The target was an HTH hxlR-type domain-containing protein from Actinomycetes.

Target sequence: MTDPAARFDPVCPSGIAPIRIGDKWTAMVISLLAQEPMRYSTIRAQIGPVTAKVLTTALRDLERDGFVARTEHPGPPRSVHYALTELGRTLLPAIALAVRWAHDHLGAMLDAQEAYDREHARQGRVDLR

Starting minibinder: MTEKEKKGHKLFNDFKAKMQVLENQLEEAQKSGAPYEKIRKIKLEMLDIQAAFVNALERILAE

Modelled complex:
């Protein structure tokens, strides 16, 4: 887990997007909740290996930003559900666009990364003499 | 559970299973120092699965 002091601040001037659409957990939570409201345990079970702290933080951030609503339902048993708001639903096309762009262009990006790494490995290789 | 909800659950379960297989393959290839082309192919296959997922999700939500 990264140092909290080193975390990206979405309101920082260098951060153009106020949310991390490409964040694995954020995009998956939004996609899950687009289908139906869900309890925390259901979200965690369907997302896969995520820590409780990471998921809770993602949900709180999404709630704070107005993308997710947390609703308590009284009764036996009492339950809490998370649901996508109308504002939150506006993120679905953005996520889809990002995935489609990646699908179309990831090969070129990977080739560029490999070329860069090969060039800088040659330059960074240390002759121990 | 509604038919739409059943379709959604199946979509997510299928996506998760397919991605887990590829994630395991990618991890193993990276640990073994596989050639770049093998790593590249696995990553592109993961994007194929992700694109199919978003397309299918959009179809379900439009119902």
């Amino acid at each position: 887990m990264t140092d909290p002091a080193a975390r990206f601040d979405p309101v920082c001037p260098s951060g153009i997007a106020p949310i991390r659409i490409g964040d694995k957990w954020t995009a998956m939570v939004i996609s899950l909740l687009a289908q139906e409201p869900m309890r925390y345990s259901t979200i965690r079970a369907q997302i896969g290996p995520v820590t409780a702290k990471v998921l809770t933080t993602a949900l709180r951030d999404l709630e704070r930003d107005g993308f997710v609503a947390r609703t308590e339902h009284p009764g036996p048993p009492r339950s809490v559900h998370y649901a996508l708001t109308e504002l939150g639903r506006t993120l679905l096309p953005a996520i889809a666009l990002a995935v489609r762009w990646a699908h179309d262009h990831l090969g070129a990006m990977l080739d560029a990364q490999e070329a860069y790494d090969r060039e800088h490995a040659r330059q960074g290789r240390v002759d121990l003499r | 559970m509604t038919e739409k909800e059943k379709k959604g659950h199946k979509l997510f379960n299928d996506f998760k299973a397919k991605m887990q297989v590829l994630e395991n393959q990618l991890e193993e290839a990276q640990k073994s120092g596989a050639p770049y082309e093998k790593i590249r192919k696995i990553k592109l296959e993961m994007l194929d699965i992700q694109a199919a997922f978003v397309n299918a999700l959009e179809r379900i939500l439009a119902e």

Every structure and outcome below is a computed view of the interface, and none was measured at the bench.

Round 1 made the change Glu58Tyr in the binder's second helix, where the glutamate had formed a salt bridge with the target's Arg100. The predicted consequence was greatly weakened binding, and the starting design remained the parent sequence. The variant could not be placed reliably on the target. Tyrosine is bulky and neutral, so losing the charge partner for Arg100 was a likely cause.

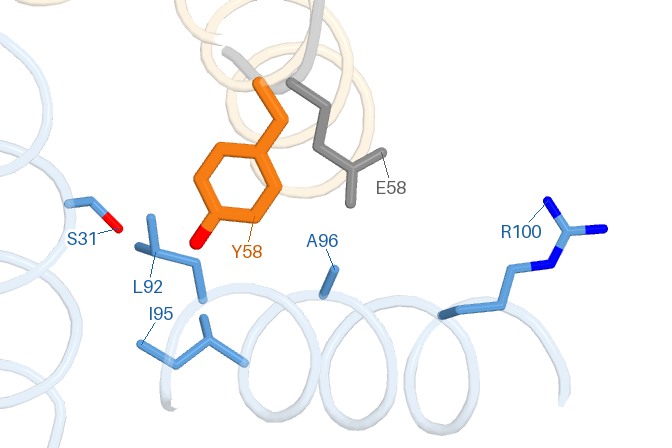
Glu58Tyr near the target's Ala96 and Arg100, with the old side chain in gray, the new one in orange and target residues in blue. Throughout, dashed lines are the polar contacts of just the one model drawn; only those that persist from model to model count as bonds in the text.

Round 2 tried Ala51Leu, also in the second helix, where the alanine had rested against the target's His103. Predicted engagement of the target intensified, and the variant became the parent sequence. Leucine kept the His103 contact and reached Arg100 as well, probably filling space that a lone methyl group had left open.

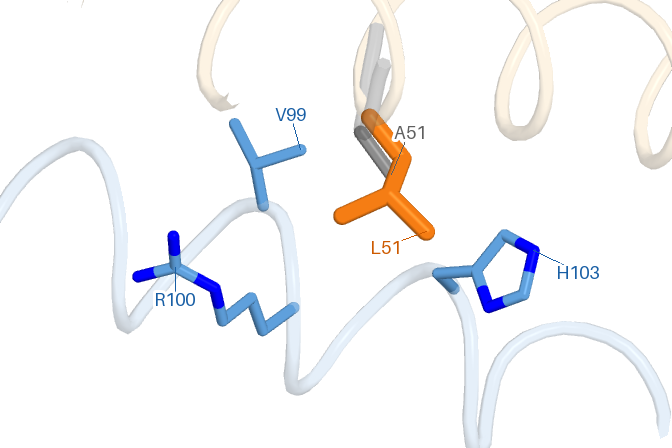
Ala51Leu with the target's Val99, Arg100 and His103.

Round 3 brought Glu5His+Phe12Leu to the first helix. Glu5 had sat against the target's like-charged Glu36, and Phe12 against its Met28, Ser31 and Leu32. The mutant's predicted binding was sharply diminished, and both changes were dropped. No dependable arrangement of the complex emerged. Leucine may have been too small to replace the ring, but neither change was tested alone.

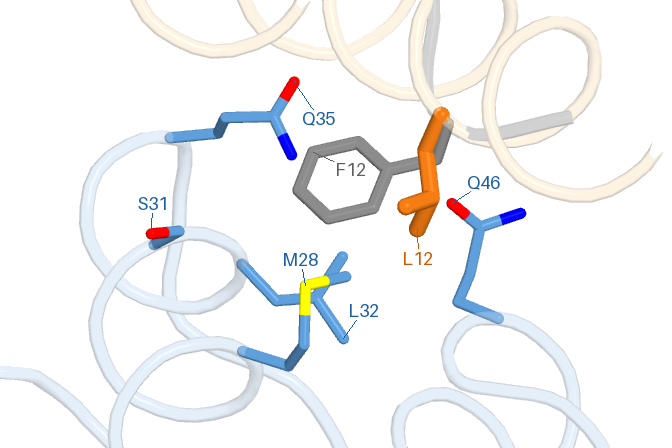
Phe12Leu, overlaid on the parent's pose, with the target's Met28, Ser31 and Leu32.

Round 4 introduced Phe15Ile in the first helix, where the ring had touched the target's Met28. This variant was predicted to bind far more loosely than the parent sequence and was discarded. Isoleucine made no lasting contact with the target, and the binder's Lys16 lost its packing and backbone hydrogen bond with the target's Gln46. The smaller, branched side chain may have disturbed how the helix sat.

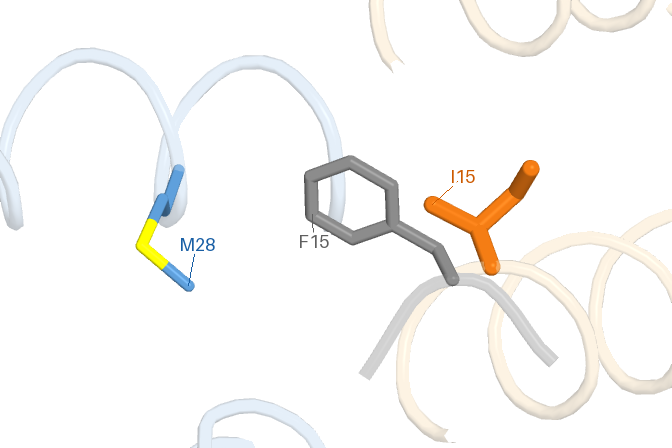
Phe15Ile beside the target's Met28.

Round 5 tested Glu5Gln, replacing the acid that lay close to the target's Glu36. The computed verdict was essentially no difference in binding, so the parent sequence stood. Glutamine stayed against Glu36 and exchanged the repulsion for a hydrogen bond. That looked like better chemistry, but the pairing apparently contributed little.

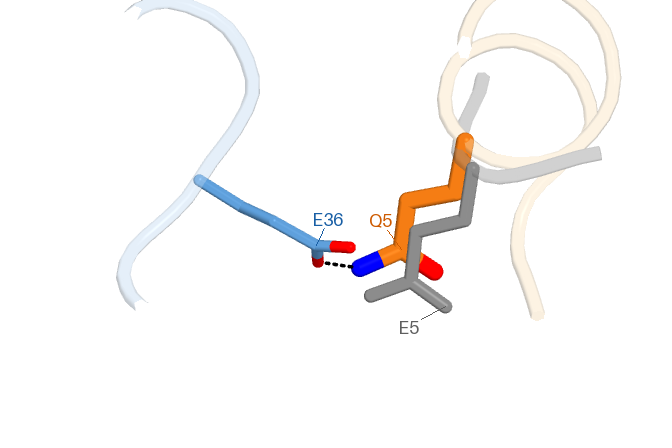
Glu5Gln beside the target's Glu36.

Round 6 made Leu47Met in the second helix, where leucine had lain against the target's Ala102, His103 and Leu106. Predicted affinity rose relative to the parent sequence, and the change was carried forward alongside Leu51. Methionine retained those neighbors and added Val99. Its longer, more flexible chain probably followed this largely nonpolar surface more closely.

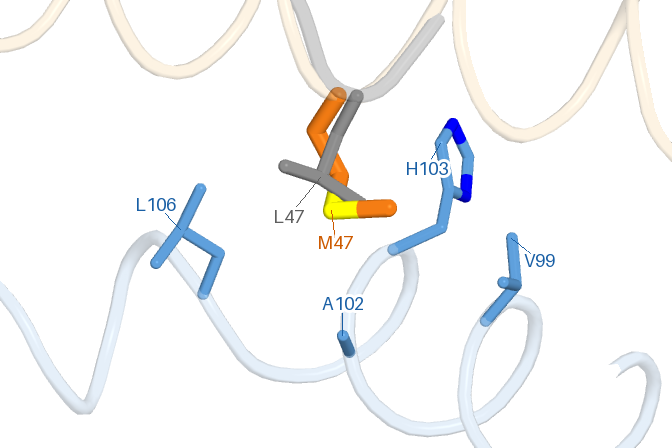
Leu47Met with the target's Val99, Ala102, His103 and Leu106.

Round 7 examined Phe12Trp, at a ring that had contacted the target's Met28, Ser31, Leu32 and Gln35. The modelled consequence was roughly preserved binding, and the change was not kept. Tryptophan touched Met28, Leu32 and Gln46, and hydrogen-bonded to the side chain and backbone of Gln46. The binder's Lys16 gained a hydrogen bond to the target's Ile47 backbone but stopped leaning on Gln46. Meanwhile the binder's His9 lost its bond to Gln46, and its Phe15 left Met28. Gains and losses seemed to cancel.

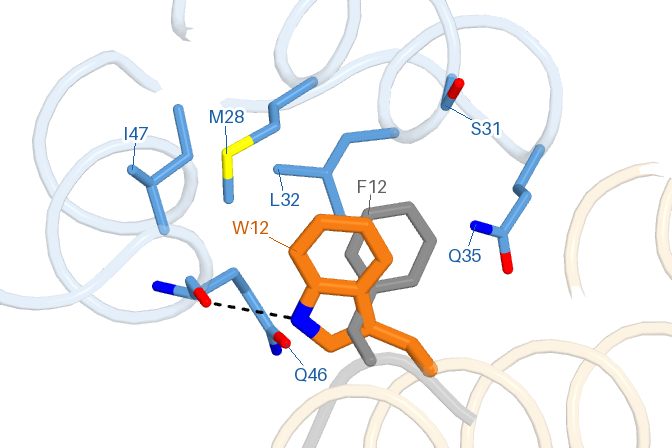
Phe12Trp with the target's Met28, Leu32, Gln46 and Ile47.

Round 8 tried Arg40Leu in the second helix, where arginine had made a salt bridge with the target's Asp111. Predicted engagement waned steeply, and the parent sequence was retained. The calculation found no convincing binding position. Leucine can neither balance a carboxylate's charge nor donate a side-chain hydrogen bond, which probably left Asp111 poorly partnered.

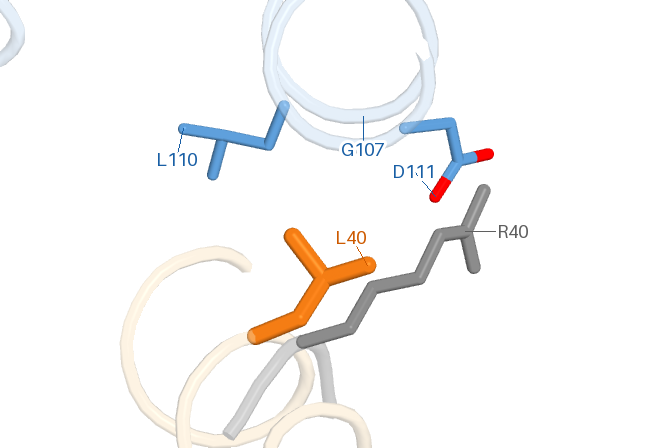
Arg40Leu with the target's Gly107, Leu110 and Asp111.

Round 9 substituted Arg40Thr at the same partner of the target's Asp111. This mutant's computed binding was greatly diminished, and it was set aside. Its placement was again uncertain. Threonine is polar, but short and uncharged, so polarity alone did not appear to be enough.

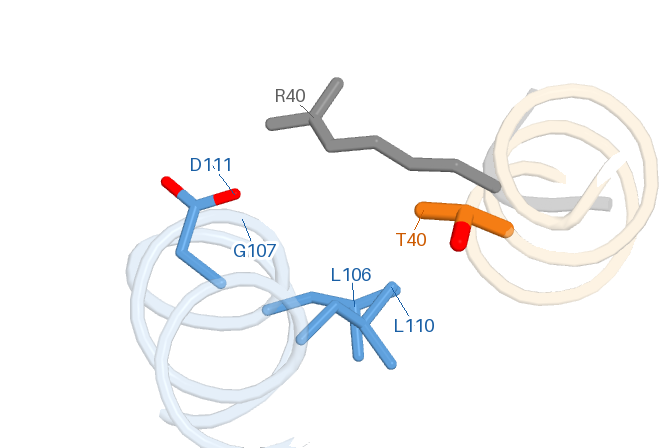
Arg40Thr with the target's Leu106, Gly107, Leu110 and Asp111.

Round 10 introduced Tyr36Phe in the second helix. The tyrosine had lain against the target's Leu110 and Glu114, hydrogen-bonding to the Asp111 side chain and the backbone of Leu110 and Asp111. The variant was predicted to bind about on par with the parent sequence, which stayed in place. Phenylalanine kept the packing without those hydrogen bonds, and the binder's His9 also lost its bond to the target's Gln46. The hydroxyl therefore seemed dispensable.

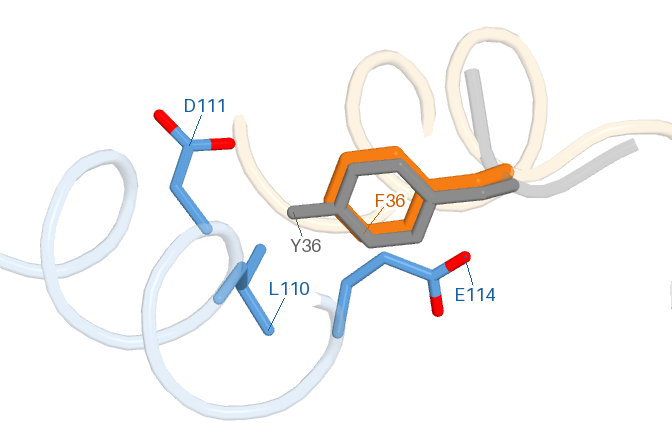
Tyr36Phe with the target's Leu110, Asp111 and Glu114.

Round 11 combined Tyr36Phe+Arg40Lys. Both original residues had bonded to the target's Asp111, and the tyrosine had also touched Leu110 and Glu114. The modelled verdict was little difference in binding, and neither change was adopted. Phe36 packed as in the previous round, while Lys40 maintained the salt bridge and touched the target's Gly107 and Leu110. The binder's Glu37 came near the like-charged Asp111. Since Tyr36Phe alone had been neutral, lysine appeared to be an adequate substitute, presumably because it kept both length and positive charge.

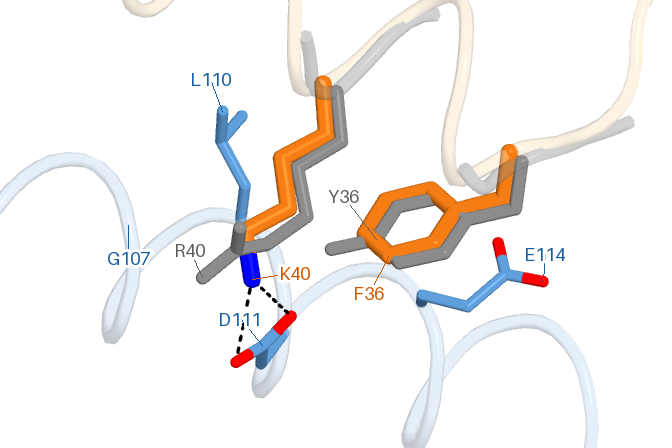
Tyr36Phe+Arg40Lys with the target's Gly107, Leu110, Asp111 and Glu114.

Round 12 tested Arg40Tyr, again at the arginine paired with the target's Asp111. Predicted affinity fell far below that of the parent sequence, and the change was dropped. No trustworthy model of the complex resulted. Tyrosine offers reach and a hydrogen-bond donor, so this result, together with leucine, threonine and lysine, pointed to charge as the requirement.

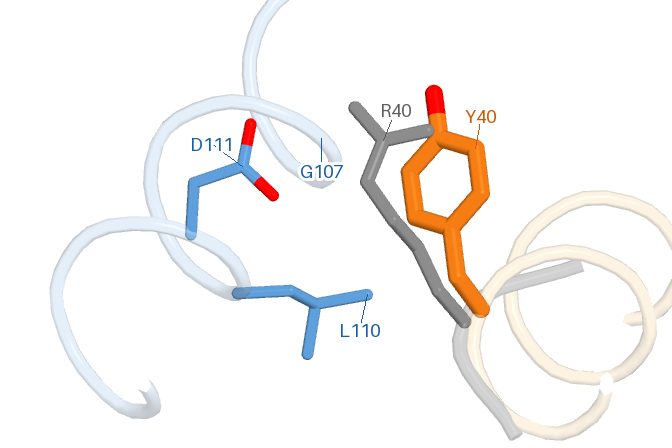
Arg40Tyr, overlaid on the parent's pose, with the target's Gly107, Leu110 and Asp111.

Round 13 paired Glu5Lys+Glu23Asp in the first helix. Glu5 had faced the target's Glu36, and Glu23 had formed a salt bridge with its Lys24. The predicted consequence was largely preserved binding, leaving the parent sequence unaltered. Lys5 made a salt bridge with Glu36, whereas the shorter Asp23 had no persistent target contact. The gain may have offset the loss, or both pairings may have mattered little.

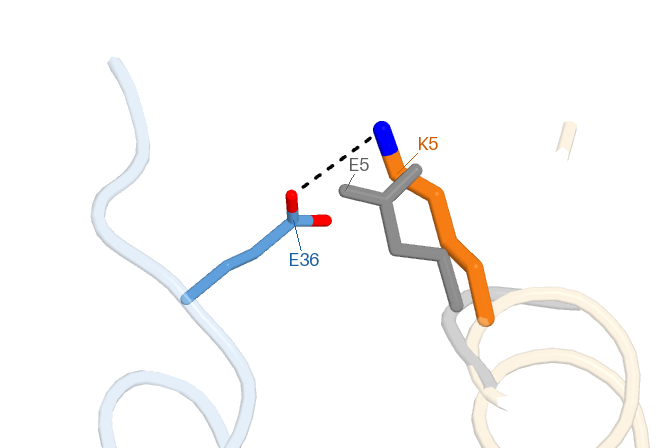
Glu5Lys beside the target's Glu36.

Round 14 made Phe12Asn+Arg40Val, one change in each helix. Phe12 had contacted the target's Met28, Ser31, Leu32 and Gln35, and Arg40 had paired with Asp111. Computed engagement waned drastically, and the variant was discarded. It had no well-defined position on the target. Losing the charge at position 40 could have sufficed, judging from earlier rounds, so the effect of a small polar residue at position 12 remained unknown.

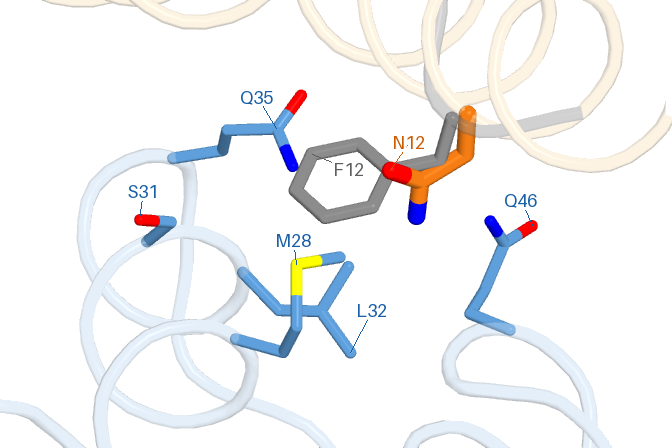
Phe12Asn, overlaid on the parent's pose, with the target's Met28, Ser31, Leu32 and Gln35.

Round 15 combined Glu5Gln+Leu57Gln. Glu5 had lain near the target's Glu36, and Leu57, in the second helix, against its Ser31 and Gln35. The mutant's predicted binding was enhanced, and it became the parent sequence. Gln5 hydrogen-bonded to Glu36, and Gln57 to the backbone of Ser31. The first helix's contacts also shifted: His9 gained the target's Met38, Phe12 exchanged Ser31 for Gln46, Lys16 gained Ile47, and Phe15 left Met28.

Glu5Gln had been neutral on an earlier parent, which suggested that an amide at position 57 suited its polar neighbors better than leucine did. Leu57Gln was never tested alone, however, so the gain belonged to the pair. Phe15 had now lost its Met28 contact here and in round 7 without a predicted penalty, so that contact alone did not explain round 4.

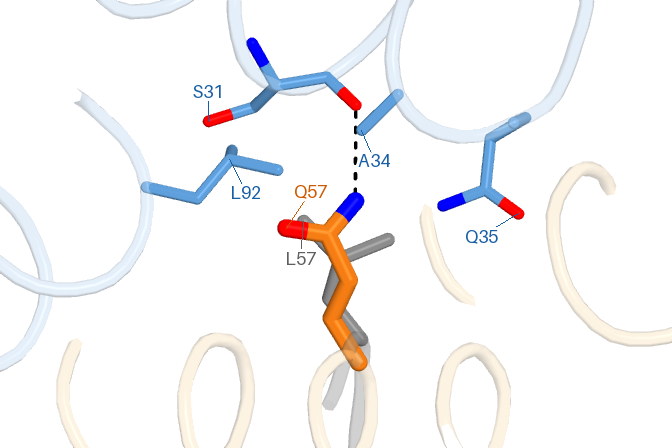
Leu57Gln with the target's Ser31, Ala34, Gln35 and Leu92.

Round 16 tried Gln50Lys in the second helix, where glutamine had only grazed the target's Val99. The variant was predicted to bind about as tightly as the parent sequence and was not kept. Lysine likewise just brushed Val99, while the binder's His9 lost contact with the target's Met38, and its Leu51 with Val99. The new charge found no partner, which probably explained the lack of benefit.

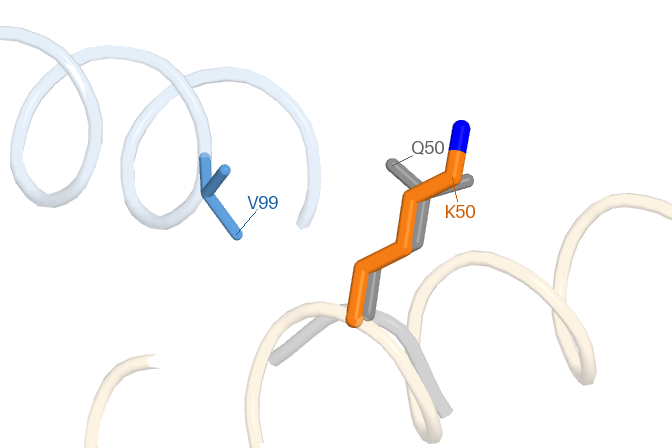
Gln50Lys beside the target's Val99.

The best design overall was the one from round 15, carrying Glu5Gln+Leu47Met+Ala51Leu+Leu57Gln. It was predicted to bind far better than the starting design, with a confidently modelled interface.

Final sequence: MTEKQKKGHKLFNDFKAKMQVLENQLEEAQKSGAPYEKIRKIKLEMMDIQLAFVNAQERILAE

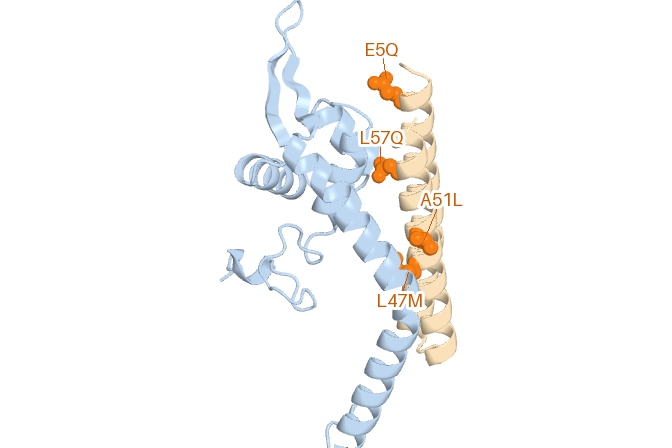
The final complex, with the target in pale blue, the binder in pale orange and side chains that differ from the start as orange spheres.

For this target, the predictions favored a binder whose second helix joined charge pairs with close nonpolar packing. Binder position 40 needed a long, positive side chain facing the target's Asp111, and position 58 favored glutamate opposite Arg100, although only tyrosine was compared there. Between them, methionine at 47 and leucine at 51 gave the preferred fit over the target's surface from Val99 to Leu106. Either tyrosine or phenylalanine served at 36, against Leu110 and Glu114. Glutamine at 57, bonded to the target's Ser31 backbone, was favored in combination with Gln5.

On the first helix, the predictions supported keeping phenylalanine at 15 and an aromatic ring at 12, against the target's Met28 and Leu32, though smaller residues at 12 were tried only with other changes. Positions 5 and 50 appeared tolerant, and an added hydrogen bond or salt bridge did not guarantee a computed gain. The changes to avoid were uncharged residues at 40, tyrosine at 58 and isoleucine at 15.